Designing a minibinder against a Sphingobacterium DKNYY family protein

The binder covered a mixed surface on this DKNYY family protein from Sphingobacterium, running from a tyrosine-bearing helix across several strands to loops rich in aspartate and glutamate. It had 70 residues in three helices and lay against the target mainly through helices 2 and 3. All structures and binding effects described here came from computation, without measurement, and may be mistaken.

Target sequence: MTKSNVNDNRLKNYADSIEYKKYLEQYNYIFDKDYFIDQEIHFLTDEIKLTIDNYNHSYNLTHNYGKSISCQRLTLYDNHDNQLYTTRYAFGKIFYQYIRHSNNNEYFVSGNDLMEYAIYNITKNKAYKFVSECRIDENSEEDCDNEFWYIKEWLYNPANNLIAIHGQDGMNCSTVTVCDFTNPEILPLKFKNLYKIIADHCHDGTCSAKRWTDNNLLELEVCEENSKIIYLSAQEIIALLNLK

Starting binder sequence: MEKIERKGEELVEEFANAKSAEERRAVSRRAKRILVRAIMNADTIEDRVAIYFLMQYVRRQFAVIKEAAR

The predicted pose of the binder on its target:
Amino acid sequence: MTKSNVNDNRLKNYADSIEYKKYLEQYNYIFDKDYFIDQEIHFLTDEIKLTIDNYNHSYNLTHNYGKSISCQRLTLYDNHDNQLYTTRYAFGKIFYQYIRHSNNNEYFVSGNDLMEYAIYNITKNKAYKFVSECRIDENSEEDCDNEFWYIKEWLYNPANNLIAIHGQDGMNCSTVTVCDFTNPEILPLKFKNLYKIIADHCHDGTCSAKRWTDNNLLELEVCEENSKIIYLSAQEIIALLNLK
Amino acid sequence: MEKIERKGEELVEEFANAKSAEERRAVSRRAKRILVRAIMNADTIEDRVAIYFLMQYVRRQFAVIKEAAR
Repeated sequence: MTKSNVNDNRLKNYADSIEYKKYLEQYNYIFDKDYFIDQEIHFLTDEIKLTIDNYNHSYNLTHNYGKSISCQRLTLYDNHDNQLYTTRYAFGKIFYQYIRHSNNNEYFVSGNDLMEYAIYNITKNKAYKFVSECRIDENSEEDCDNEFWYIKEWLYNPANNLIAIHGQDGMNCSTVTVCDFTNPEILPLKFKNLYKIIADHCHDGTCSAKRWTDNNLLELEVCEENSKIIYLSAQEIIALLNLK
Repeated sequence: MEKIERKGEELVEEFANAKSAEERRAVSRRAKRILVRAIMNADTIEDRVAIYFLMQYVRRQFAVIKEAAR
């Protein structure tokens, strides 16, 4: 048996589809100096700089209802201002995360709240893009635990290559999702929502991921008003990630 | 555009009528899929913007419903 069969039930990737390419082409015109708003600069490390170029086309055409298209271009530079990588997103709230992996590669993760993301291996100069089949096929499986939605915070643990993701499932169901980041070039990433465990401790399922402890336990705070702390081991998390 | 707006209101009602966190999660995931798909397939840029704002409206309504339930 090989490790390549571990994720056979993952969502199909539509990043190379004609539908996605046509979608992107409709927004090409916005990535021009005429629609440029501003640039954000973020130093991810002493040697890696991220710029986010914000673009907007406002239609503010009638009444008090404004219409606009917001797009972003994310670009990575080395400490000599050589461009390493660039990617772009239309609509949605973007997220990004720099990760120094236990395999010694550096990764830049980015995405938006429209069910797409990218993994860039900075060390090897290779990029991987995922666009969820759920954007295309309404008949996809009911349990889409492999989906990204809105990401607020990533808590990466290099001792086990697990990520705890504090964010939202679907439209607005706050939760914690865990991710196996061992082989991030194999897309989609493997995710599992923790809502069932959280529901055993809190009827409304509210929680936040606080930290990885010194003993490599995931510390969760559940039920905001009468909060209590629960801990999950890496073994428990891996077992959850392997469930259907 | 009127059809997708009605669907948005139906999704809010379904979320409000759900009896468990699991049911709410299921409605929420289906709502995301429907609305993101509608954004993808919109005929015009104006319709895509409108559907994106509809999606944000639905998201806010889900937040209100969850707060009222707790």

Each design added substitutions to the best binder so far, called the template, and was compared with it. Substitutions always refer to the binder. Because they came in groups, their individual effects could only be inferred.

E22D and R25H, both in helix 2, were together predicted to be harmless. The binder's R25 had formed a salt bridge with the target's D169 and rested on Y195. Histidine kept a hydrogen bond to D169, stayed on Y195 and also reached C173, which may have offset the lost charge pair. Binder position 22 only grazed the target with either acid. The template was unchanged.

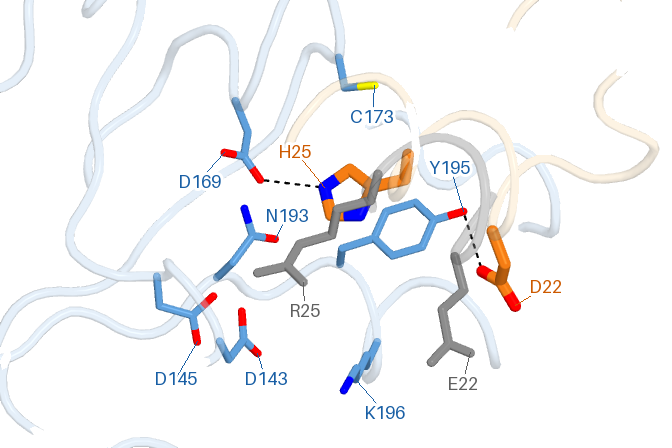
R25H and E22D near the target's D169, C173 and Y195, with old side chains in gray, new ones in orange and target residues in blue. Here and below, any dashes link polar atoms that lie close in one sampled model; only those that persist from model to model count as bonds in the text.

The design with M40F, R48K and K66R was predicted to bind better. In helix 2, M40 had lain against the target's Y20 and Y23. Phenylalanine kept both and extended to E19, R135 and I136, plausibly because a flat ring suited the tyrosines and the nonpolar parts of the neighboring side chains. In helix 3, K48 retained the arginine's contacts with target Y23, Q26 and F91 but dropped its hydrogen bond to Y27. Binder position 66, previously at the fringe, now hydrogen bonded to target T206 and the backbone of N172. All three substitutions entered the template.

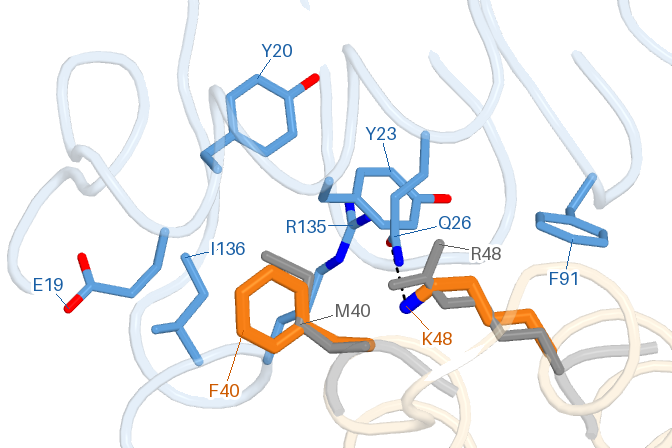
M40F and R48K with the target's E19, Y20, Y23, Q26, F91, R135 and I136.

E22V, R25P and R37D, all in helix 2, ranked worse. The binder's R37 had hydrogen bonded to the target backbone at C134, D137, E138 and S140. Aspartate, short and unable to donate such bonds, kept only packing against C134 and R135. Proline at binder position 25 gave up the salt bridge to target D169 and may have strained the helix, while V22 stayed on target Y195.

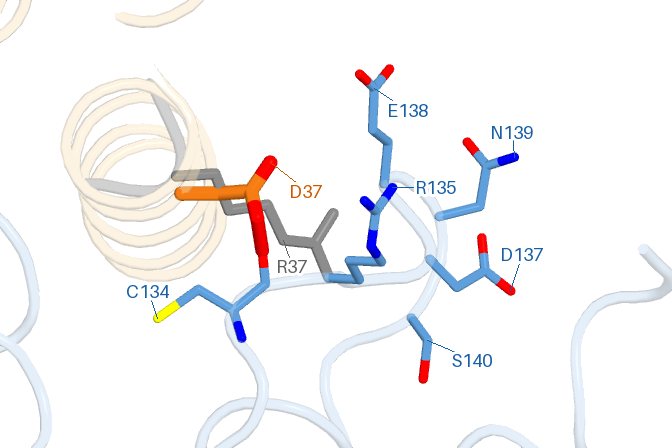
R37D beside the target's C134, R135, D137, E138 and S140.

Combining E5L, F40L and R59A was predicted to be harmful. Of the patch that the binder's F40 had covered, leucine touched only target R135, leaving Y20 and Y23 behind. That looked the likeliest cost, since L5 in helix 1 still met target Y65 and A59 in helix 3 still met M171 and N172. Elsewhere, the binder's S28 lost its hydrogen bonds to the target backbone at M171 and N172.

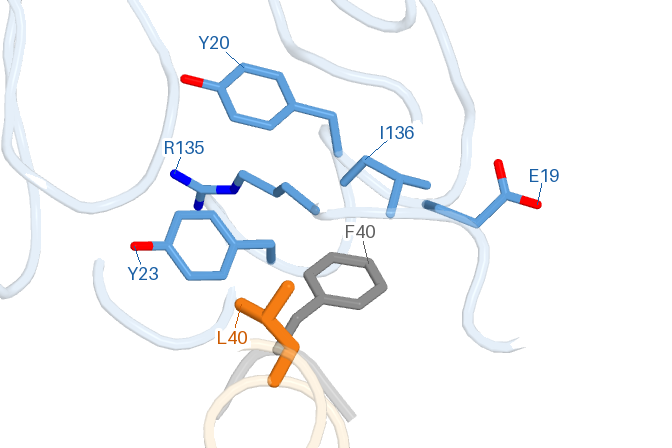
F40L among the target's E19, Y20, Y23, R135 and I136.

With E22K and R29E, the ranking stayed about level. In helix 2, R29 had formed salt bridges with the target's D143, D145 and D169, and glutamate replaced these with a like charge near E147. K22 held target Y195 much as glutamate had. The charge pairs were apparently dispensable, perhaps because water competes well for exposed charges, or because new packing by the binder's F15, I39 and I45 compensated. The template was retained.

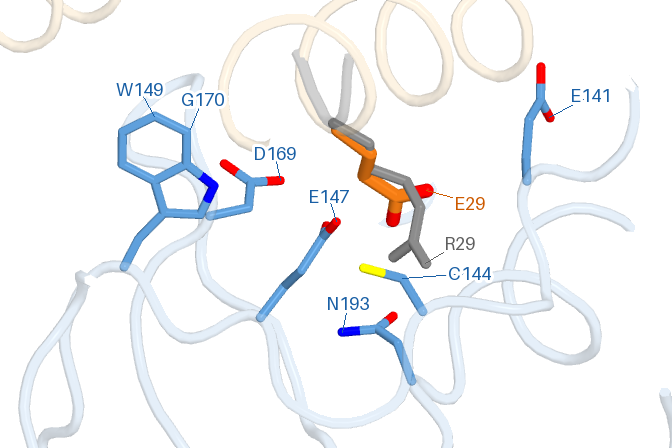
R29E near the target's E141, C144, E147 and D169.

R29E, F53I and R66Q were predicted to be harmless as a set. Binder position 29 again lost its salt bridges. In helix 3, I53 left the target's Y65, G66 and S68 for L61, and Q66 traded hydrogen bonds to target N172 and T206 for packing on M171 and C173. These exchanges may have roughly balanced, and none was carried forward.

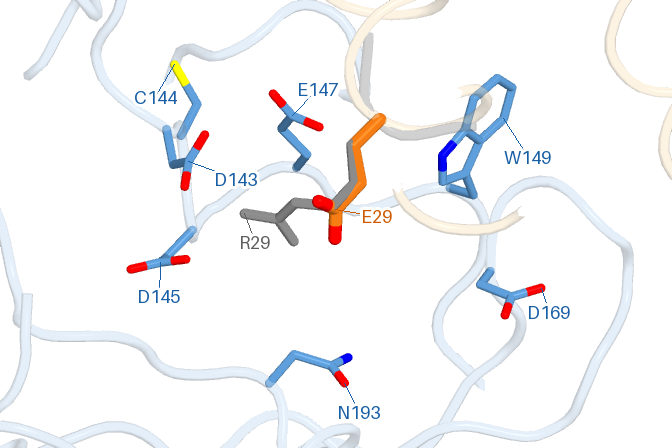
R29E with the target's D143, D145, E147 and D169.

The pair E5H and K48I made no clear difference to predicted binding. The binder's I48 lay against target Y23, Q26 and F91 as lysine had, though without the hydrogen bond to Q26. This suggested that the position worked largely through its hydrocarbon portion. H5 only brushed target Y65, on which glutamate had rested. The template stayed as it was.

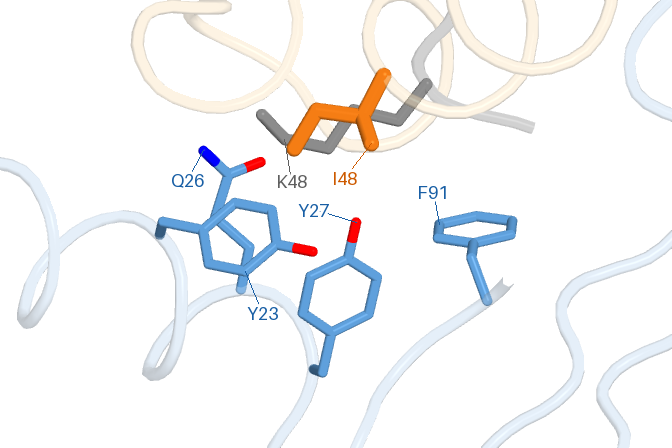
K48I against the target's Y23, Q26, Y27 and F91.

R25K with I45V was predicted to bind worse. The binder's K25 preserved the salt bridge to target D169 and the contact with Y195. In helix 3, V45 kept target Y59 and added Q26 and Y29. These contacts did not explain the decline, although elsewhere the binder's A21 left target D204 and its R37 lost a hydrogen bond to the S140 backbone.

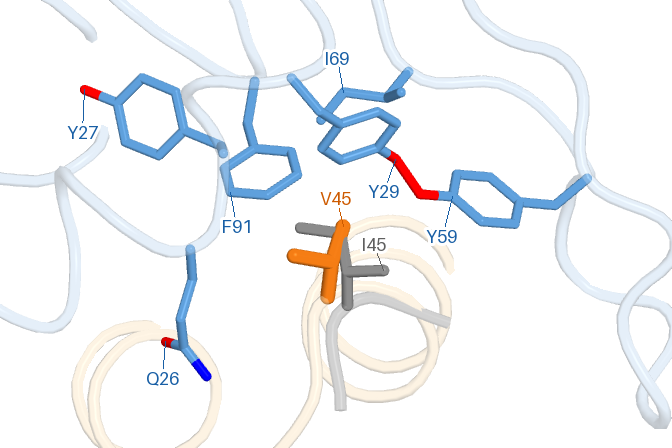
I45V near the target's Q26, Y29 and Y59.

The design carrying E5I, F53M and M55E ranked worse. In helix 3, M55 had made a nonpolar contact with the target's M171. Glutamate still touched that residue but brought a negative charge close to target D113, a plausible penalty even though the binder's K32 gained a salt bridge there. M53 kept target Y65 and G66 while losing S68, and I5 remained on Y65.

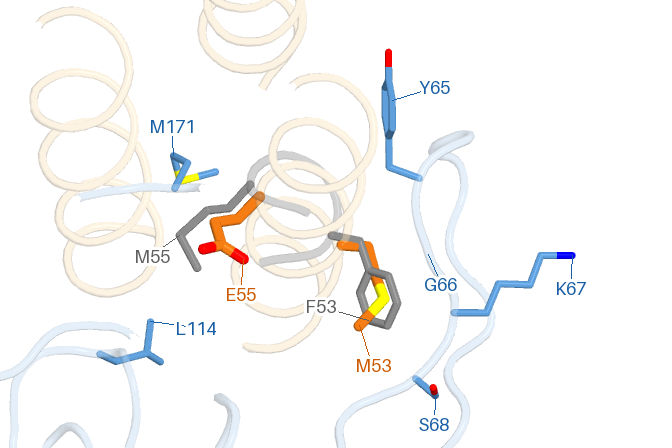
F53M and M55E with the target's Y65, G66, S68, L114 and M171.

F15M and S28D were predicted to be helpful. In helix 1, F15 had made no lasting contact, whereas the flexible methionine settled against the target's M171. In helix 2, S28 had hydrogen bonded to the target backbone at D169, M171 and N172. Aspartate instead lay against G170 and hydrogen bonded to its backbone, despite the like charge of D169 nearby. The binder's R24 also reached target M171, and its R25 bonded to the D204 backbone, while its R29 lost the salt bridge to D169. A better overall fit around this loop may have outweighed the repulsion. Both substitutions joined the template.

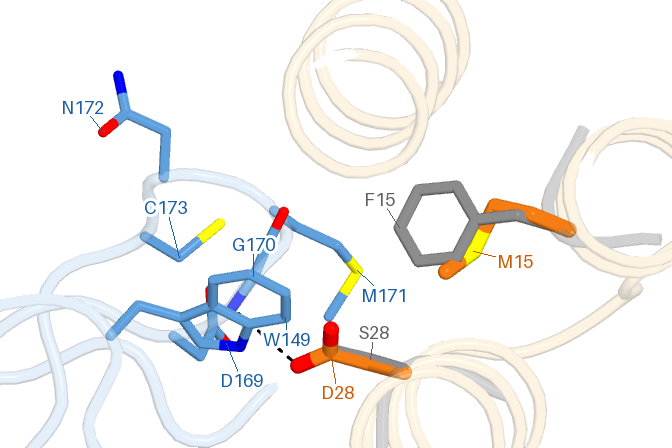
S28D and F15M around the target's D169, G170, M171 and N172.

Together, D28I, R29H and V36L in helix 2 were predicted to bind far worse. The binder's I28 packed against target W149, G170 and M171, but its side chain could not replace the hydrogen bond to G170. The larger L36 stayed on target L114 and M115 and lost R135. Binder position 29 went from marginal contacts to resting on target C144. Since it had tolerated glutamate earlier, the lost polar anchor at 28 or a poorer fit at 36 seemed the likelier cause.

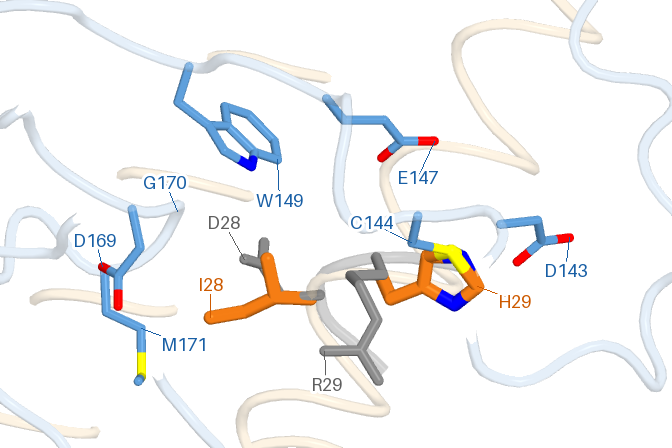
D28I and R29H near the target's C144, W149, D169, G170 and M171.

F40K, I45V and Y52A were predicted to be very harmful. The binder's K40 kept only target Y23 from the broad phenylalanine patch. In helix 3, Y52 had packed against the target's F91, G92 and L114 and hydrogen bonded to D113, and alanine held none of these. V45 lost target Q26 and Y27, and the binder's V36 came away from L114 and M115. Removing both aromatic rings probably loosened the middle of the interface.

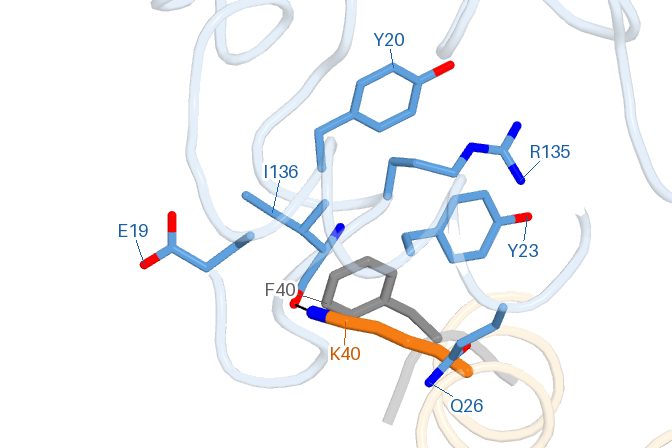
F40K among the target's E19, Y20, Y23, R135 and I136.

F40W, Y52Q and L54M ranked worse. The binder's W40 kept target E19, Y20 and Y23 but exchanged R135 and I136 for V131, so the larger ring apparently sat differently. Q52 lost the tyrosine's contacts and merely skimmed target S68 and I69. In helix 3, M54 no longer held target Y65. Any of these losses could have contributed.

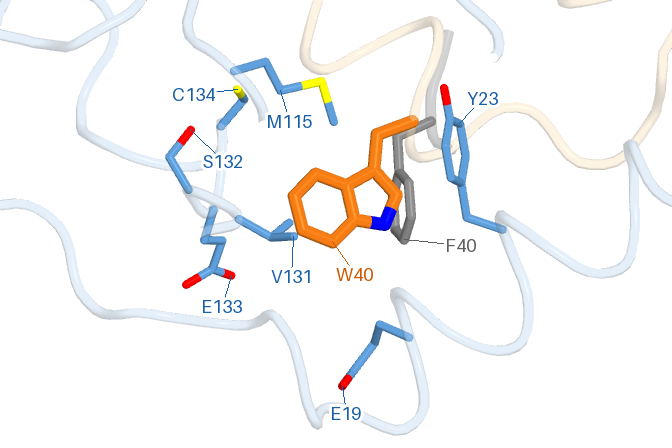
F40W with the target's E19, Y23, V131 and C134.

Predicted binding was worse with R37H, I45E and L54Y. The binder's H37 gave up the hydrogen bond to the target's C134 backbone but bonded to I136 and E138. E45 hydrogen bonded to target Y29 and Y59 while losing Q26 and Y27, and Y54 stayed on Y65. The contacts gave no clear explanation, though placing a charge among the target's tyrosines may have cost more in lost hydration than the new bonds returned.

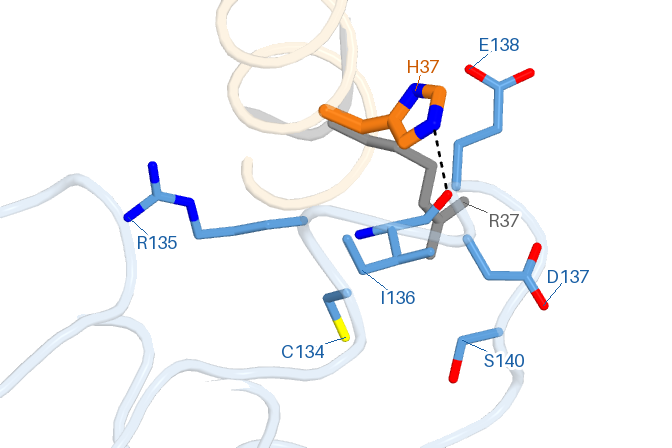
R37H beside the target's C134, R135, I136, D137 and E138.

M1V, D28E and R33Y were predicted to be harmful. The longer E28 rested on the target's M171 without aspartate's hydrogen bond to G170, and the binder's M15 and R24 both left M171. This suggested that side-chain length mattered here even with the charge unchanged. In helix 2, Y33 kept target C134, added M115 and bonded to the backbone of C144 in place of E142. At the binder's N terminus, valine lost the contact with target H63.

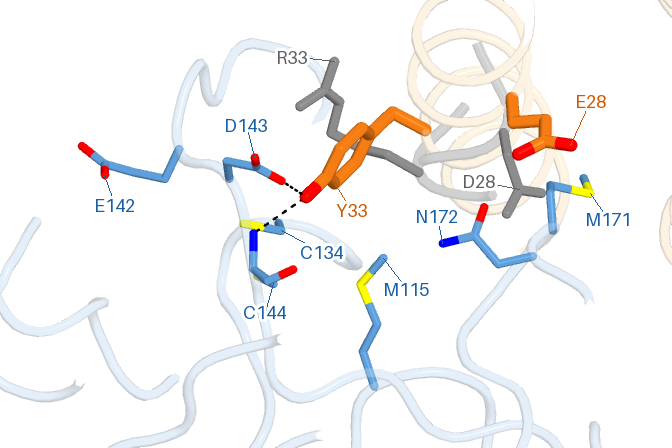
R33Y and D28E with the target's M115, C134, E142, C144 and M171.

The best design overall carried F15M, S28D, M40F, R48K and K66R. It ranked far better than the starting binder, and its interface was predicted with confidence.

Final binder sequence: MEKIERKGEELVEEMANAKSAEERRAVDRRAKRILVRAIFNADTIEDKVAIYFLMQYVRRQFAVIREAAR

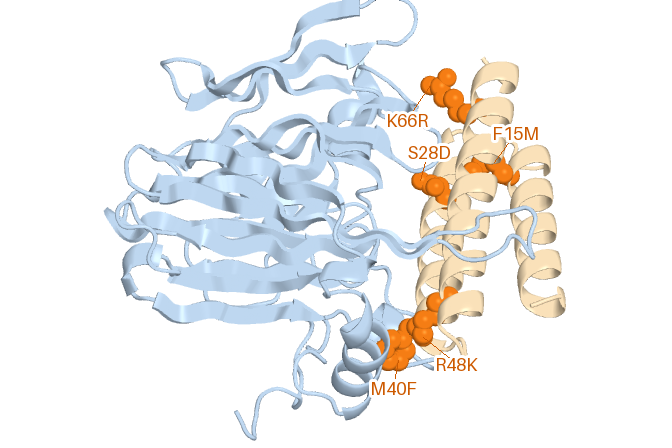
The whole final complex, with the target in pale blue, the binder in pale orange and side chains that differ from the start as orange spheres.

The predictions favored a binder with an aromatic and aliphatic center: phenylalanine at 40 between the target's Y20, Y23, R135 and I136, tyrosine at 52 against target F91, L114 and D113, valine at 36 and isoleucine at 45. Around the target's G170 and M171, they favored a short hydrogen-bonding side chain at binder position 28, best seen as aspartate paired with methionine at 15. Arginine at binder position 37 suited the target backbone near C134, and position 48 needed a side chain able to pack against target Y23 and F91. Binder positions 22, 29 and 66 were more tolerant, and salt bridges from 29 appeared optional. The changes to avoid, each seen only alongside others, were replacing the binder's F40 or Y52, isoleucine or glutamate at 28, proline at 25, valine at 45, and acidic side chains at 37, 45 or 55.